Side-chain replacements in a minibinder against a bacterial SAVED-domain protein

A tyrosine that met two binder helices at once distinguished this site on the target, a bacterial SMODS-associated and fused to various effectors (SAVED) domain-containing protein. All structures and binding outcomes here were computed, and none came from an assay.

Target sequence: MLIYNQAYDLYHTMFRVLQIMEKTEDVIEIDKLRILDFYLAFPSELMEIRSFRGFKKYKKYIKAEKNKYERVIDRKRLFFKMEHIQLSAIKALISYGIFDAEEFKKGNIKKTYEKLSDDLLSRIQSANEENPNLITLITGPLASMNLFGHLGLKERTNLIEFKYDSI

Starting minibinder, 88 residues: MTEKEEDEELKKVAKEAKKEVENVTEEEGKNALLDLAVKAAQKASKLPNSKKAKEFAAKLLDHLMLGLFELPFEELKKELIEIFEEFA

Modelled complex:
């Protein structure tokens, strides 16, 4: 699988999750976090999202970066395969006390009040500042969408409803 | 359990983790070391009254995230052993 890069590395996935949660609200659904992480790992896939108000300006920045990002051939299958690594990364962060274990059982990611070290927080913030338009799109407009419903995040991205009908 | 009882349990967790990490070979790779670090943090998370257990988990996370990805296998192994020794 050509997806041997950082997108499938447990520890880089943990770091991307920390990047997302640094810019998001205190609580989000696990499925929403998985979708946001997918786009942080594969930014060019943002060009395939069903359009929404204000998206045109973000498409400009992403299109300019297109040659730097590998295009995904089968995004639904890839997103499905990422689930194991993403859940493992979240569970590891729960073990470090960063996310609430009881909310995870409910299908949510909730930040605790445990502080990251100043050095780690600074490193996360620096990573987010390297691609400010990307992280703003992911953690702003996309994160603000309802997960379900008409023109919700699931419908706009068409990632989660992949069927296991191949043999 | 009291804080003191949980601090003693943490020493056992750290001692066991040190022994496990010492036995990881270069062929098994850095991910085997990091998996043991996560296992140790999971055990420490069961010690909510121990301030040392929280410090232990925080140090493991810092070393995992800040620079341990970029260290050669032997340096990562050494750093984890030093953390476990500190709390054993």
């Amino acid at each position: 699988m050509l997806i041997y890069n950082q997108a499938y590395d447990l520890y880089h996935t943990m770091f991307r999750v920390l990047q997302i949660m640094e810019k998001t609200e205190d609580v989000i659904e696990i499925d929403k976090l998985r979708i946001l992480d997918f786009y942080l790992a594969f930014p060019s896939e943002l060009m395939e999202i069903r359009s929404f108000r204000g998206f045109k300006k973000y498409k400009k920045y992403i299109k300019a970066e297109k040659n730097k990002y590998e295009r995904v051939i089968d995004r639904k299958r890839l997103f499905f395969k990422m689930e194991h690594i993403q859940l493992s990364a979240i569970k590891a962060l729960i073990s470090y006390g960063i996310f609430d274990a009881e909310e995870f059982k409910k299908g949510n990611i909730k930040k605790t009040y445990e502080k990251l070290s100043d050095d780690l927080l600074s490193r996360i913030q620096s990573a987010n500042e390297e691609n400010p338009n990307l992280i703003t799109l992911i953690t702003g407009p996309l994160a603000s969408m309802n997960l379900f419903g008409h023109l919700g995040l699931k419908e706009r991205t068409n990632l989660i409803e992949f069927k296991y009908d191949s043999i | 359990m009291t804080e003191k009882e949980e601090d003693e349990e943490l020493k056992k967790v750290a001692k066991e983790a040190k022994k496990e990490v010492e036995n990881v070979t270069e062929e098994e790779g850095k991910n085997a070391l990091l998996d043991l670090a996560v296992k140790a943090a999971q055990k420490a998370s069961k010690l909510p009254n121990s301030k040392k257990a929280k410090e232990f988990a925080a140090k493991l996370l810092d070393h995992l995230m800040l620079g341990l990805f970029e260290l050669p296998f032997e340096e990562l192994k050494k750093e984890l052993i030093e953390i476990f020794e500190e709390f054993a």

Binder helices 2 and 3 covered that tyrosine, target Tyr11, along with target Tyr96 and a hydrophobic patch formed by Met14, Phe15, Leu18 and Leu120. Each variant was made from, and compared with, the best binder so far, called the reference.

K54M+M65R replaced binder Lys54, which formed a salt bridge with target Glu114, and Met65, which lay against target Tyr11 and the hydrophobic patch. The variant ranked far lower. No reliable pose emerged, plausibly because a charge had entered nonpolar surroundings, although removing the lysine may also have mattered.

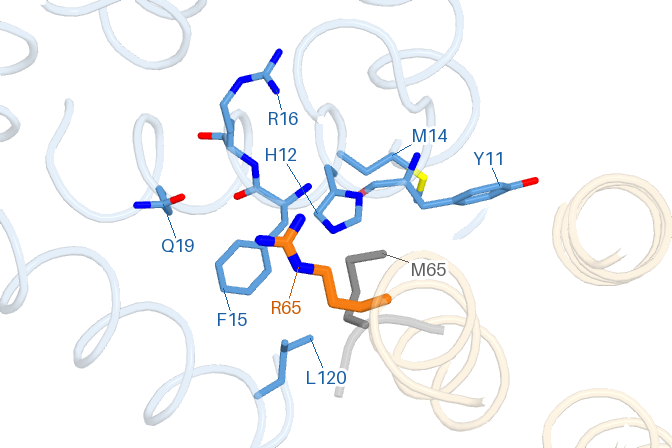
M65R overlaid on the earlier pose near target Tyr11, Met14 and Phe15, with the old side chain gray, the new one orange and target residues blue. Only one of the repeated predictions is pictured each time, with dashes for its possible hydrogen bonds; the text counts only contacts that most of the models share.

In S45H+L60F, the original binder residues only grazed the target, Ser45 at Ser95 and Leu60 at Tyr96. The pair was computed to be unfavorable. The binder's placement became uncertain, perhaps for lack of room for one or both rings.

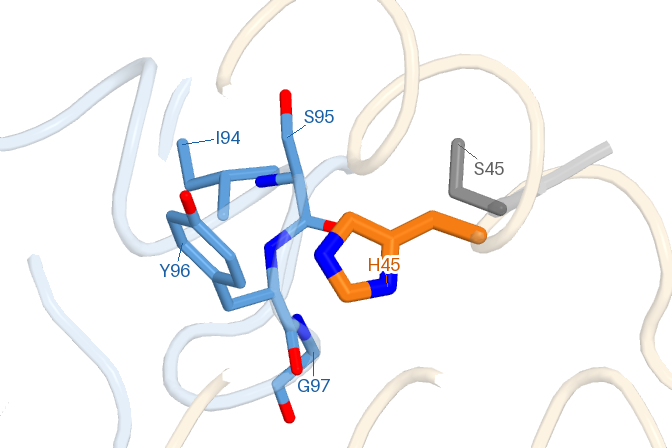
S45H overlaid on the earlier pose beside target Ser95 and Tyr96.

F69K replaced a binder phenylalanine that scarcely reached target His12. It ranked far higher and became the reference. Lys69 packed against target Tyr11, and the backbones of binder Met65 and Leu66 gained hydrogen bonds to target Tyr11 and Arg123, respectively. Some contacts lapsed, including the salt bridge to target Glu114. A flexible, polar side chain probably suited this position better than a poorly buried ring.

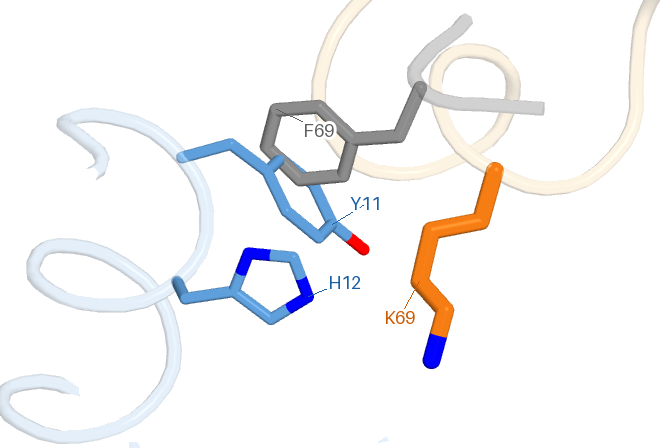
F69K with target Tyr11 and His12.

L68A+E70D shortened binder Leu68, which rested on target Tyr11, and binder Glu70, which brushed target Arg123. The result was computed to be strongly unfavorable. Neither new residue held a steady contact, and binder Met65 lost its backbone hydrogen bond. Reduced cover of Tyr11 was one possible cause.

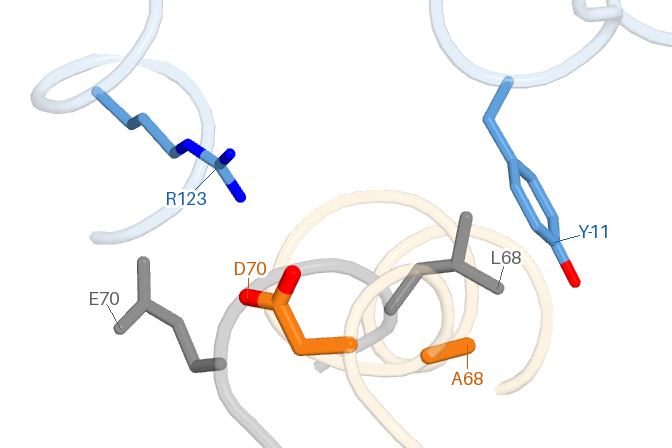
L68A+E70D with target Tyr11 and Arg123.

N31S+Q42E altered binder Asn31 and Gln42, in marginal contact with target Asp9 and Ser95, respectively. This variant ranked far lower. Ser31 made no lasting contact, Glu42 stayed marginal, and packing elsewhere increased, so the contacts did not explain the drop.

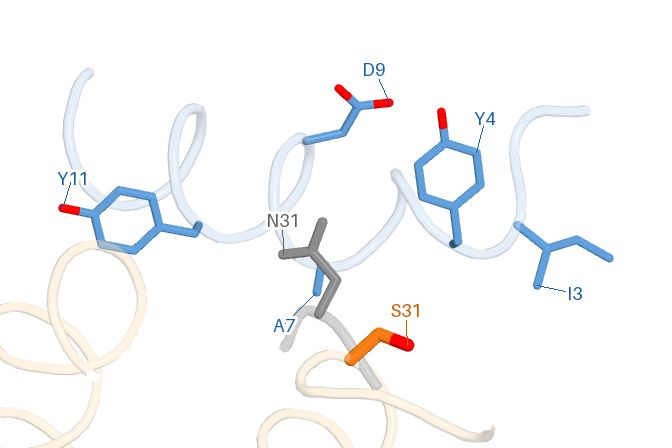
N31S near target Asp9 and Tyr11.

Binder Leu68 and Lys69, both lying against target Tyr11, were replaced in L68Y+K69E. The pair ranked higher and was carried forward. Both new residues kept that contact, and Glu69 added packing and a hydrogen bond with target His12. Either the aromatic contact or the new polar bond could have supplied the gain.

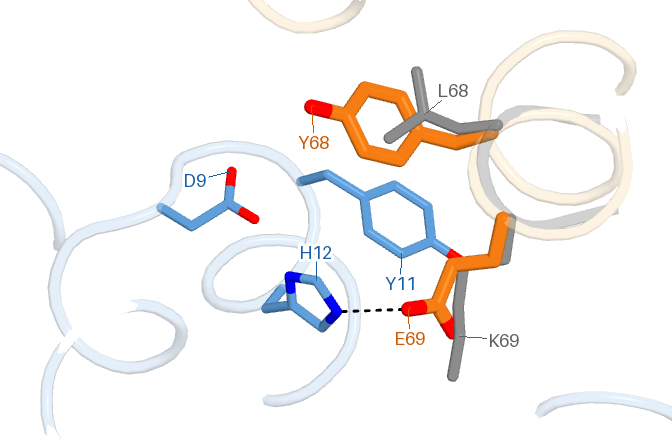
L68Y+K69E with target Asp9, Tyr11 and His12.

Y68F removed the hydroxyl from binder Tyr68, which leaned on target Tyr11. The ranking was essentially unchanged, and the reference kept its tyrosine. Phe68 made the same contact, suggesting that the hydroxyl contributed little.

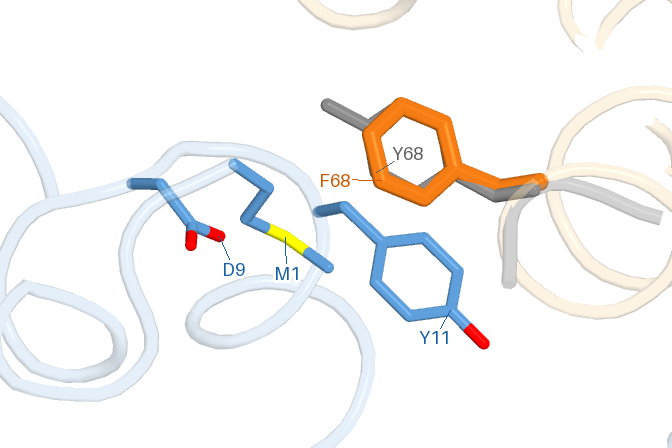
Y68F near target Met1, Asp9 and Tyr11.

Q42T+M65F changed binder Gln42, at the fringe of target Ser95, and binder Met65, on the hydrophobic patch. It was computed to be highly unfavorable. Yet Thr42 formed a hydrogen bond with Ser95, and Phe65 added contacts with target Leu18 and Arg123. A rigid ring may have fitted less comfortably than flexible methionine, but the contacts gave no clear explanation.

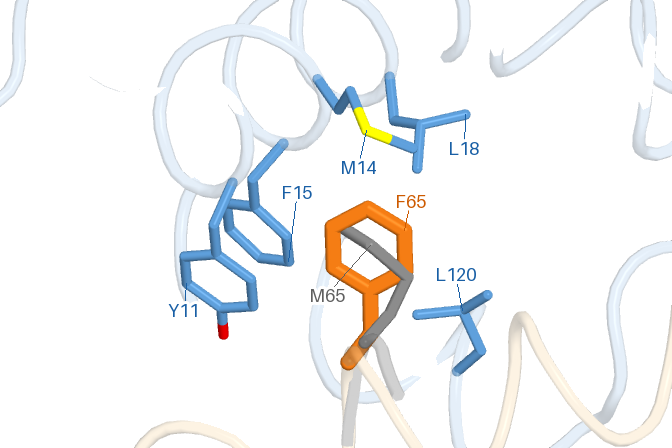
M65F among target Tyr11, Met14, Phe15, Leu18 and Leu120.

L61K+L66M replaced binder Leu61, which touched target Tyr96, Ile98 and Leu120, and binder Leu66, which touched target Asp119, Leu120 and Arg123. The variant ranked far lower. It had no dependable pose, possibly reflecting the cost of burying lysine among hydrophobic residues.

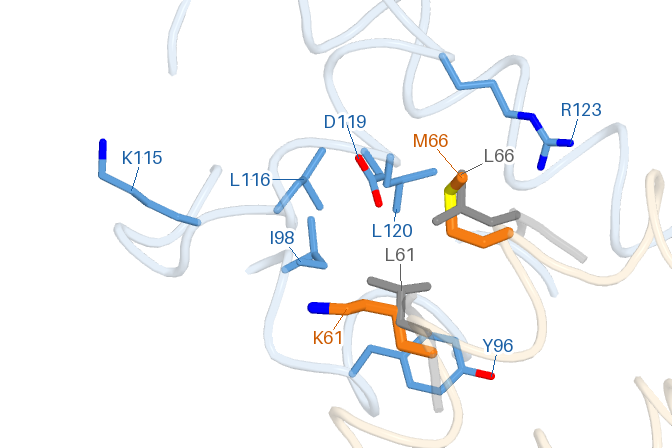
L61K+L66M with target Tyr96, Ile98, Leu120 and Arg123.

A41L+E69Y enlarged binder Ala41, seated against target Ser95 and Tyr96, and binder Glu69, hydrogen-bonded to target His12. Together they were computed to be strongly unfavorable. The complex could not be modelled with confidence. Crowding at position 41 and the return of a ring at position 69 were both plausible causes.

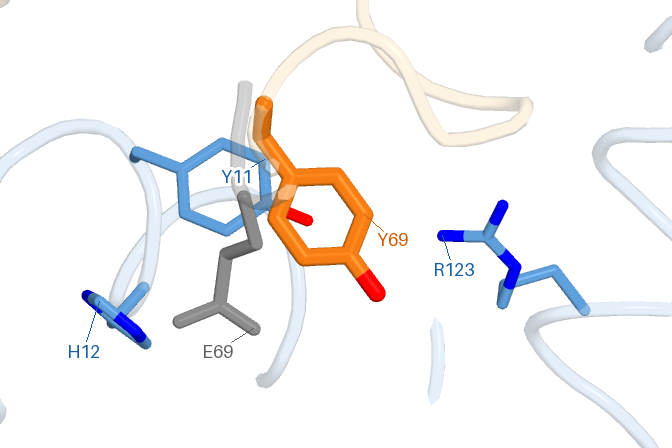
E69Y overlaid on the earlier pose near target Tyr11, His12 and Arg123.

K54F+Y68F changed binder Lys54, by then only just touching target Glu114, and binder Tyr68, on target Tyr11. The combination ranked far lower. Phe54 lay against Glu114, while Phe68 stayed on Tyr11. Since Y68F alone had been neutral, K54F was the likely cause, presumably because a nonpolar ring was a poor partner for a carboxylate.

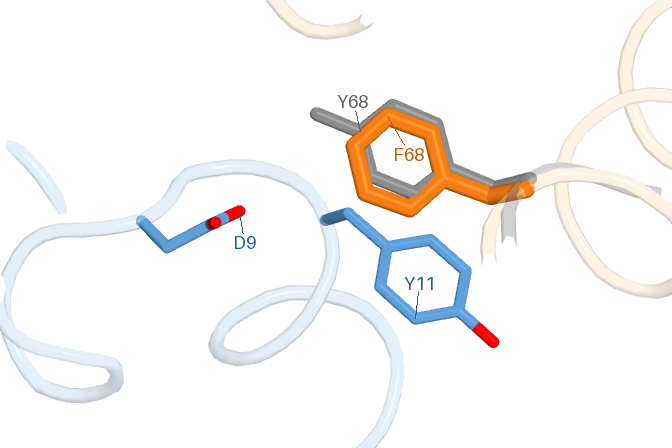
Y68F beside target Asp9 and Tyr11.

In L34M+Y68F, the same replacement at Tyr68 accompanied one at binder Leu34, which covered target Leu10 and Tyr11. The variant ranked about level with the reference and was not adopted. Met34 kept both contacts and also reached target Met14, so another hydrophobic chain of similar size appeared acceptable.

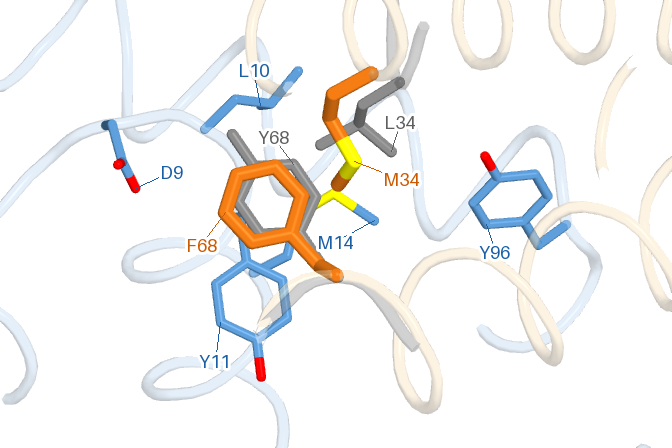
L34M+Y68F with target Leu10, Tyr11 and Met14.

V38I+Y68F instead enlarged binder Val38, which sat against target Ala92 and Tyr96. This was computed to be roughly neutral, and the reference stood. Ile38 and Phe68 kept the earlier partners, the extra carbon apparently adding little.

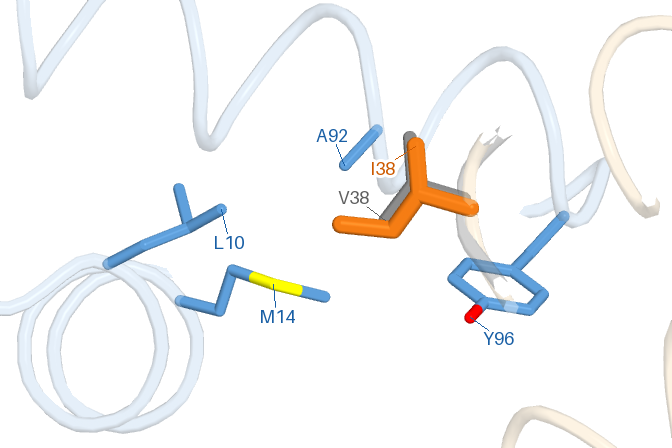
V38I near target Ala92 and Tyr96.

L34K+A41I replaced binder Leu34, on target Leu10 and Tyr11, and binder Ala41, on target Ser95 and Tyr96. It ranked far lower. No trustworthy arrangement was predicted, consistent with a buried charge at position 34, excess bulk at position 41, or both.

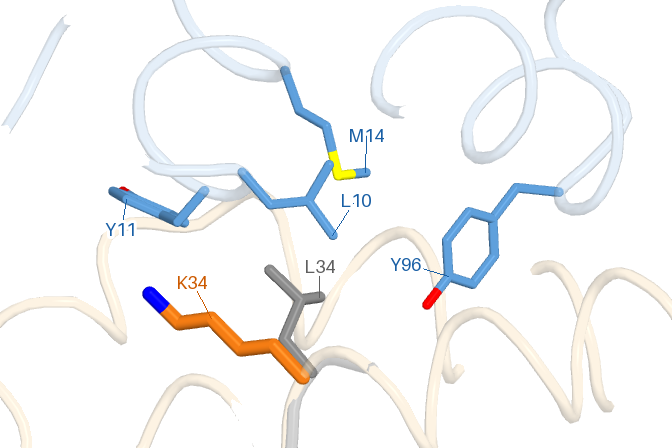
L34K overlaid on the earlier pose near target Leu10, Tyr11 and Met14.

L66V shortened the binder leucine that spanned target Asp119, Leu120 and Arg123. The ranking hardly moved, and leucine was retained. Val66 lost Arg123, and contacts with target Tyr96 shifted from binder Val38 and Ala41 to Ala58 and Asp62, so gains may have offset losses.

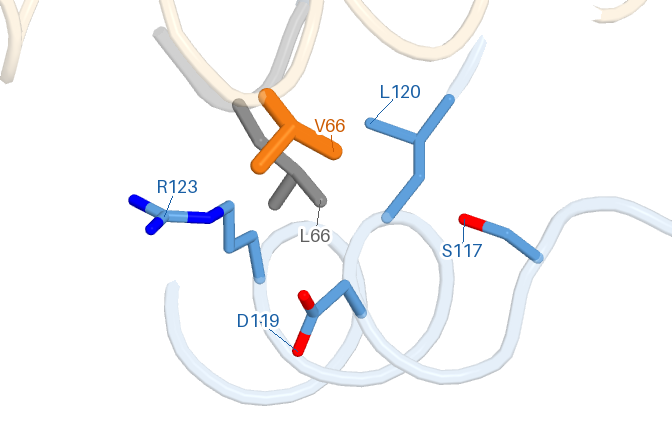
L66V with target Asp119, Leu120 and Arg123.

L34G+A37L removed the side chain of binder Leu34 from target Leu10 and Tyr11 and enlarged binder Ala37, which skimmed target Tyr96. The pair was computed to be very unfavorable. Gly34 had no stable contact, and Leu37 still only skimmed Tyr96. Lost packing and glycine's weak helix propensity were possible reasons.

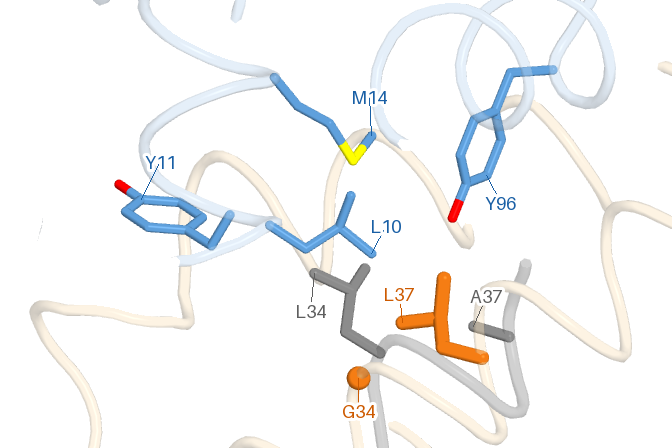
L34G+A37L with target Leu10, Tyr11 and Tyr96.

D35M+A37N changed binder Asp35 and Ala37, in light contact with target Leu10 and Tyr96, respectively. The variant ranked higher and became the reference. Asn37 formed a hydrogen bond with Tyr96, while Met35 remained peripheral. Binder Lys54 regained its salt bridge, and binder Leu64 met target Met14. The new hydrogen bond may have helped, but neither replacement was tested alone.

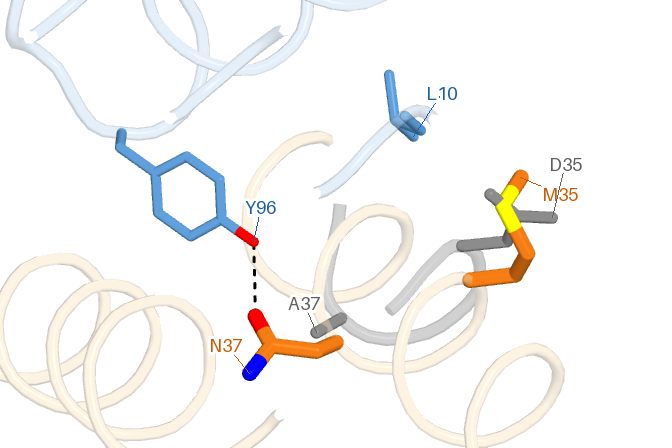
D35M+A37N with target Leu10 and Tyr96.

L61V trimmed binder Leu61, which lay among target Tyr96, Ile98 and Leu120. It ranked about the same and was not carried forward. Val61 kept only Tyr96, while binder Glu69 gained packing against target His12. A smaller side chain seemed tolerable here if it stayed nonpolar.

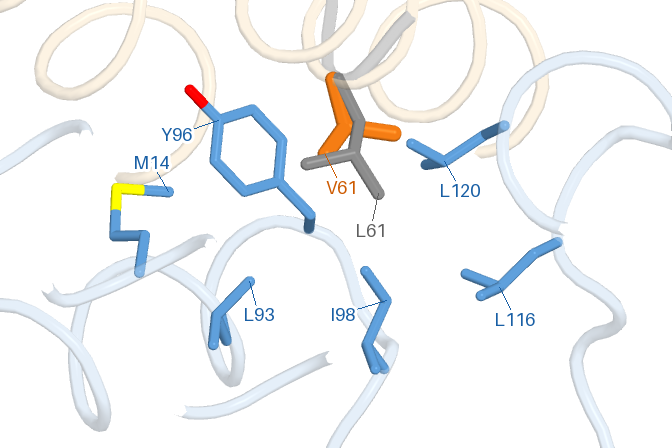
L61V among target Tyr96, Ile98 and Leu120.

The best design carried D35M+A37N+L68Y+F69E relative to the start. It ranked far higher than the starting binder, and its interface was predicted with confidence.

Final sequence: MTEKEEDEELKKVAKEAKKEVENVTEEEGKNALLMLNVKAAQKASKLPNSKKAKEFAAKLLDHLMLGYEELPFEELKKELIEIFEEFA

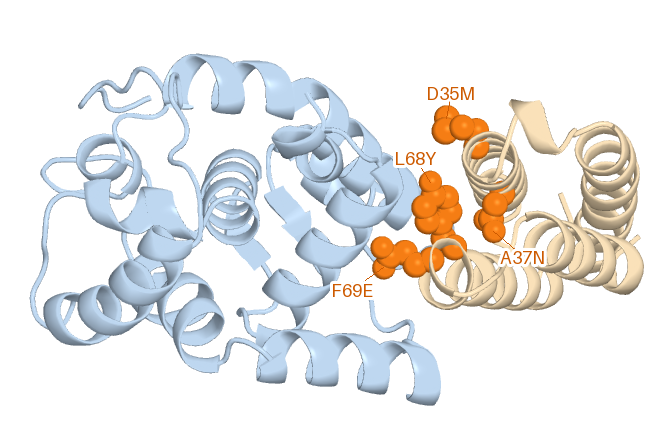
The final complex, with the target pale blue, the binder pale orange and side chains that differ from the start as orange spheres.

Overall, the predictions favored a binder that covered both target tyrosines and the hydrophobic patch. Around target Tyr11, this meant leucine or methionine at binder position 34, tyrosine or phenylalanine at 68, and methionine at 65 reaching into the patch. Around target Tyr96, it meant a small alanine at binder position 41 and aliphatic residues at 38 and 61. Leucine or valine served at binder position 66, beside target Leu120.

The favored polar pairings were binder Asn37 with target Tyr96, binder Lys54 with target Glu114, and binder Glu69 with target His12. Exchanging phenylalanine for lysine at position 69 gave the only gain traced to a single replacement. The predictions argued against rings at binder positions 54 and 69 and, less certainly because the replacements came in pairs, against charge at 34, 61 or 65, added bulk at 41, 45, 60 or 65, and truncation at 34 or 68. Additional contacts alone did not ensure better predicted binding.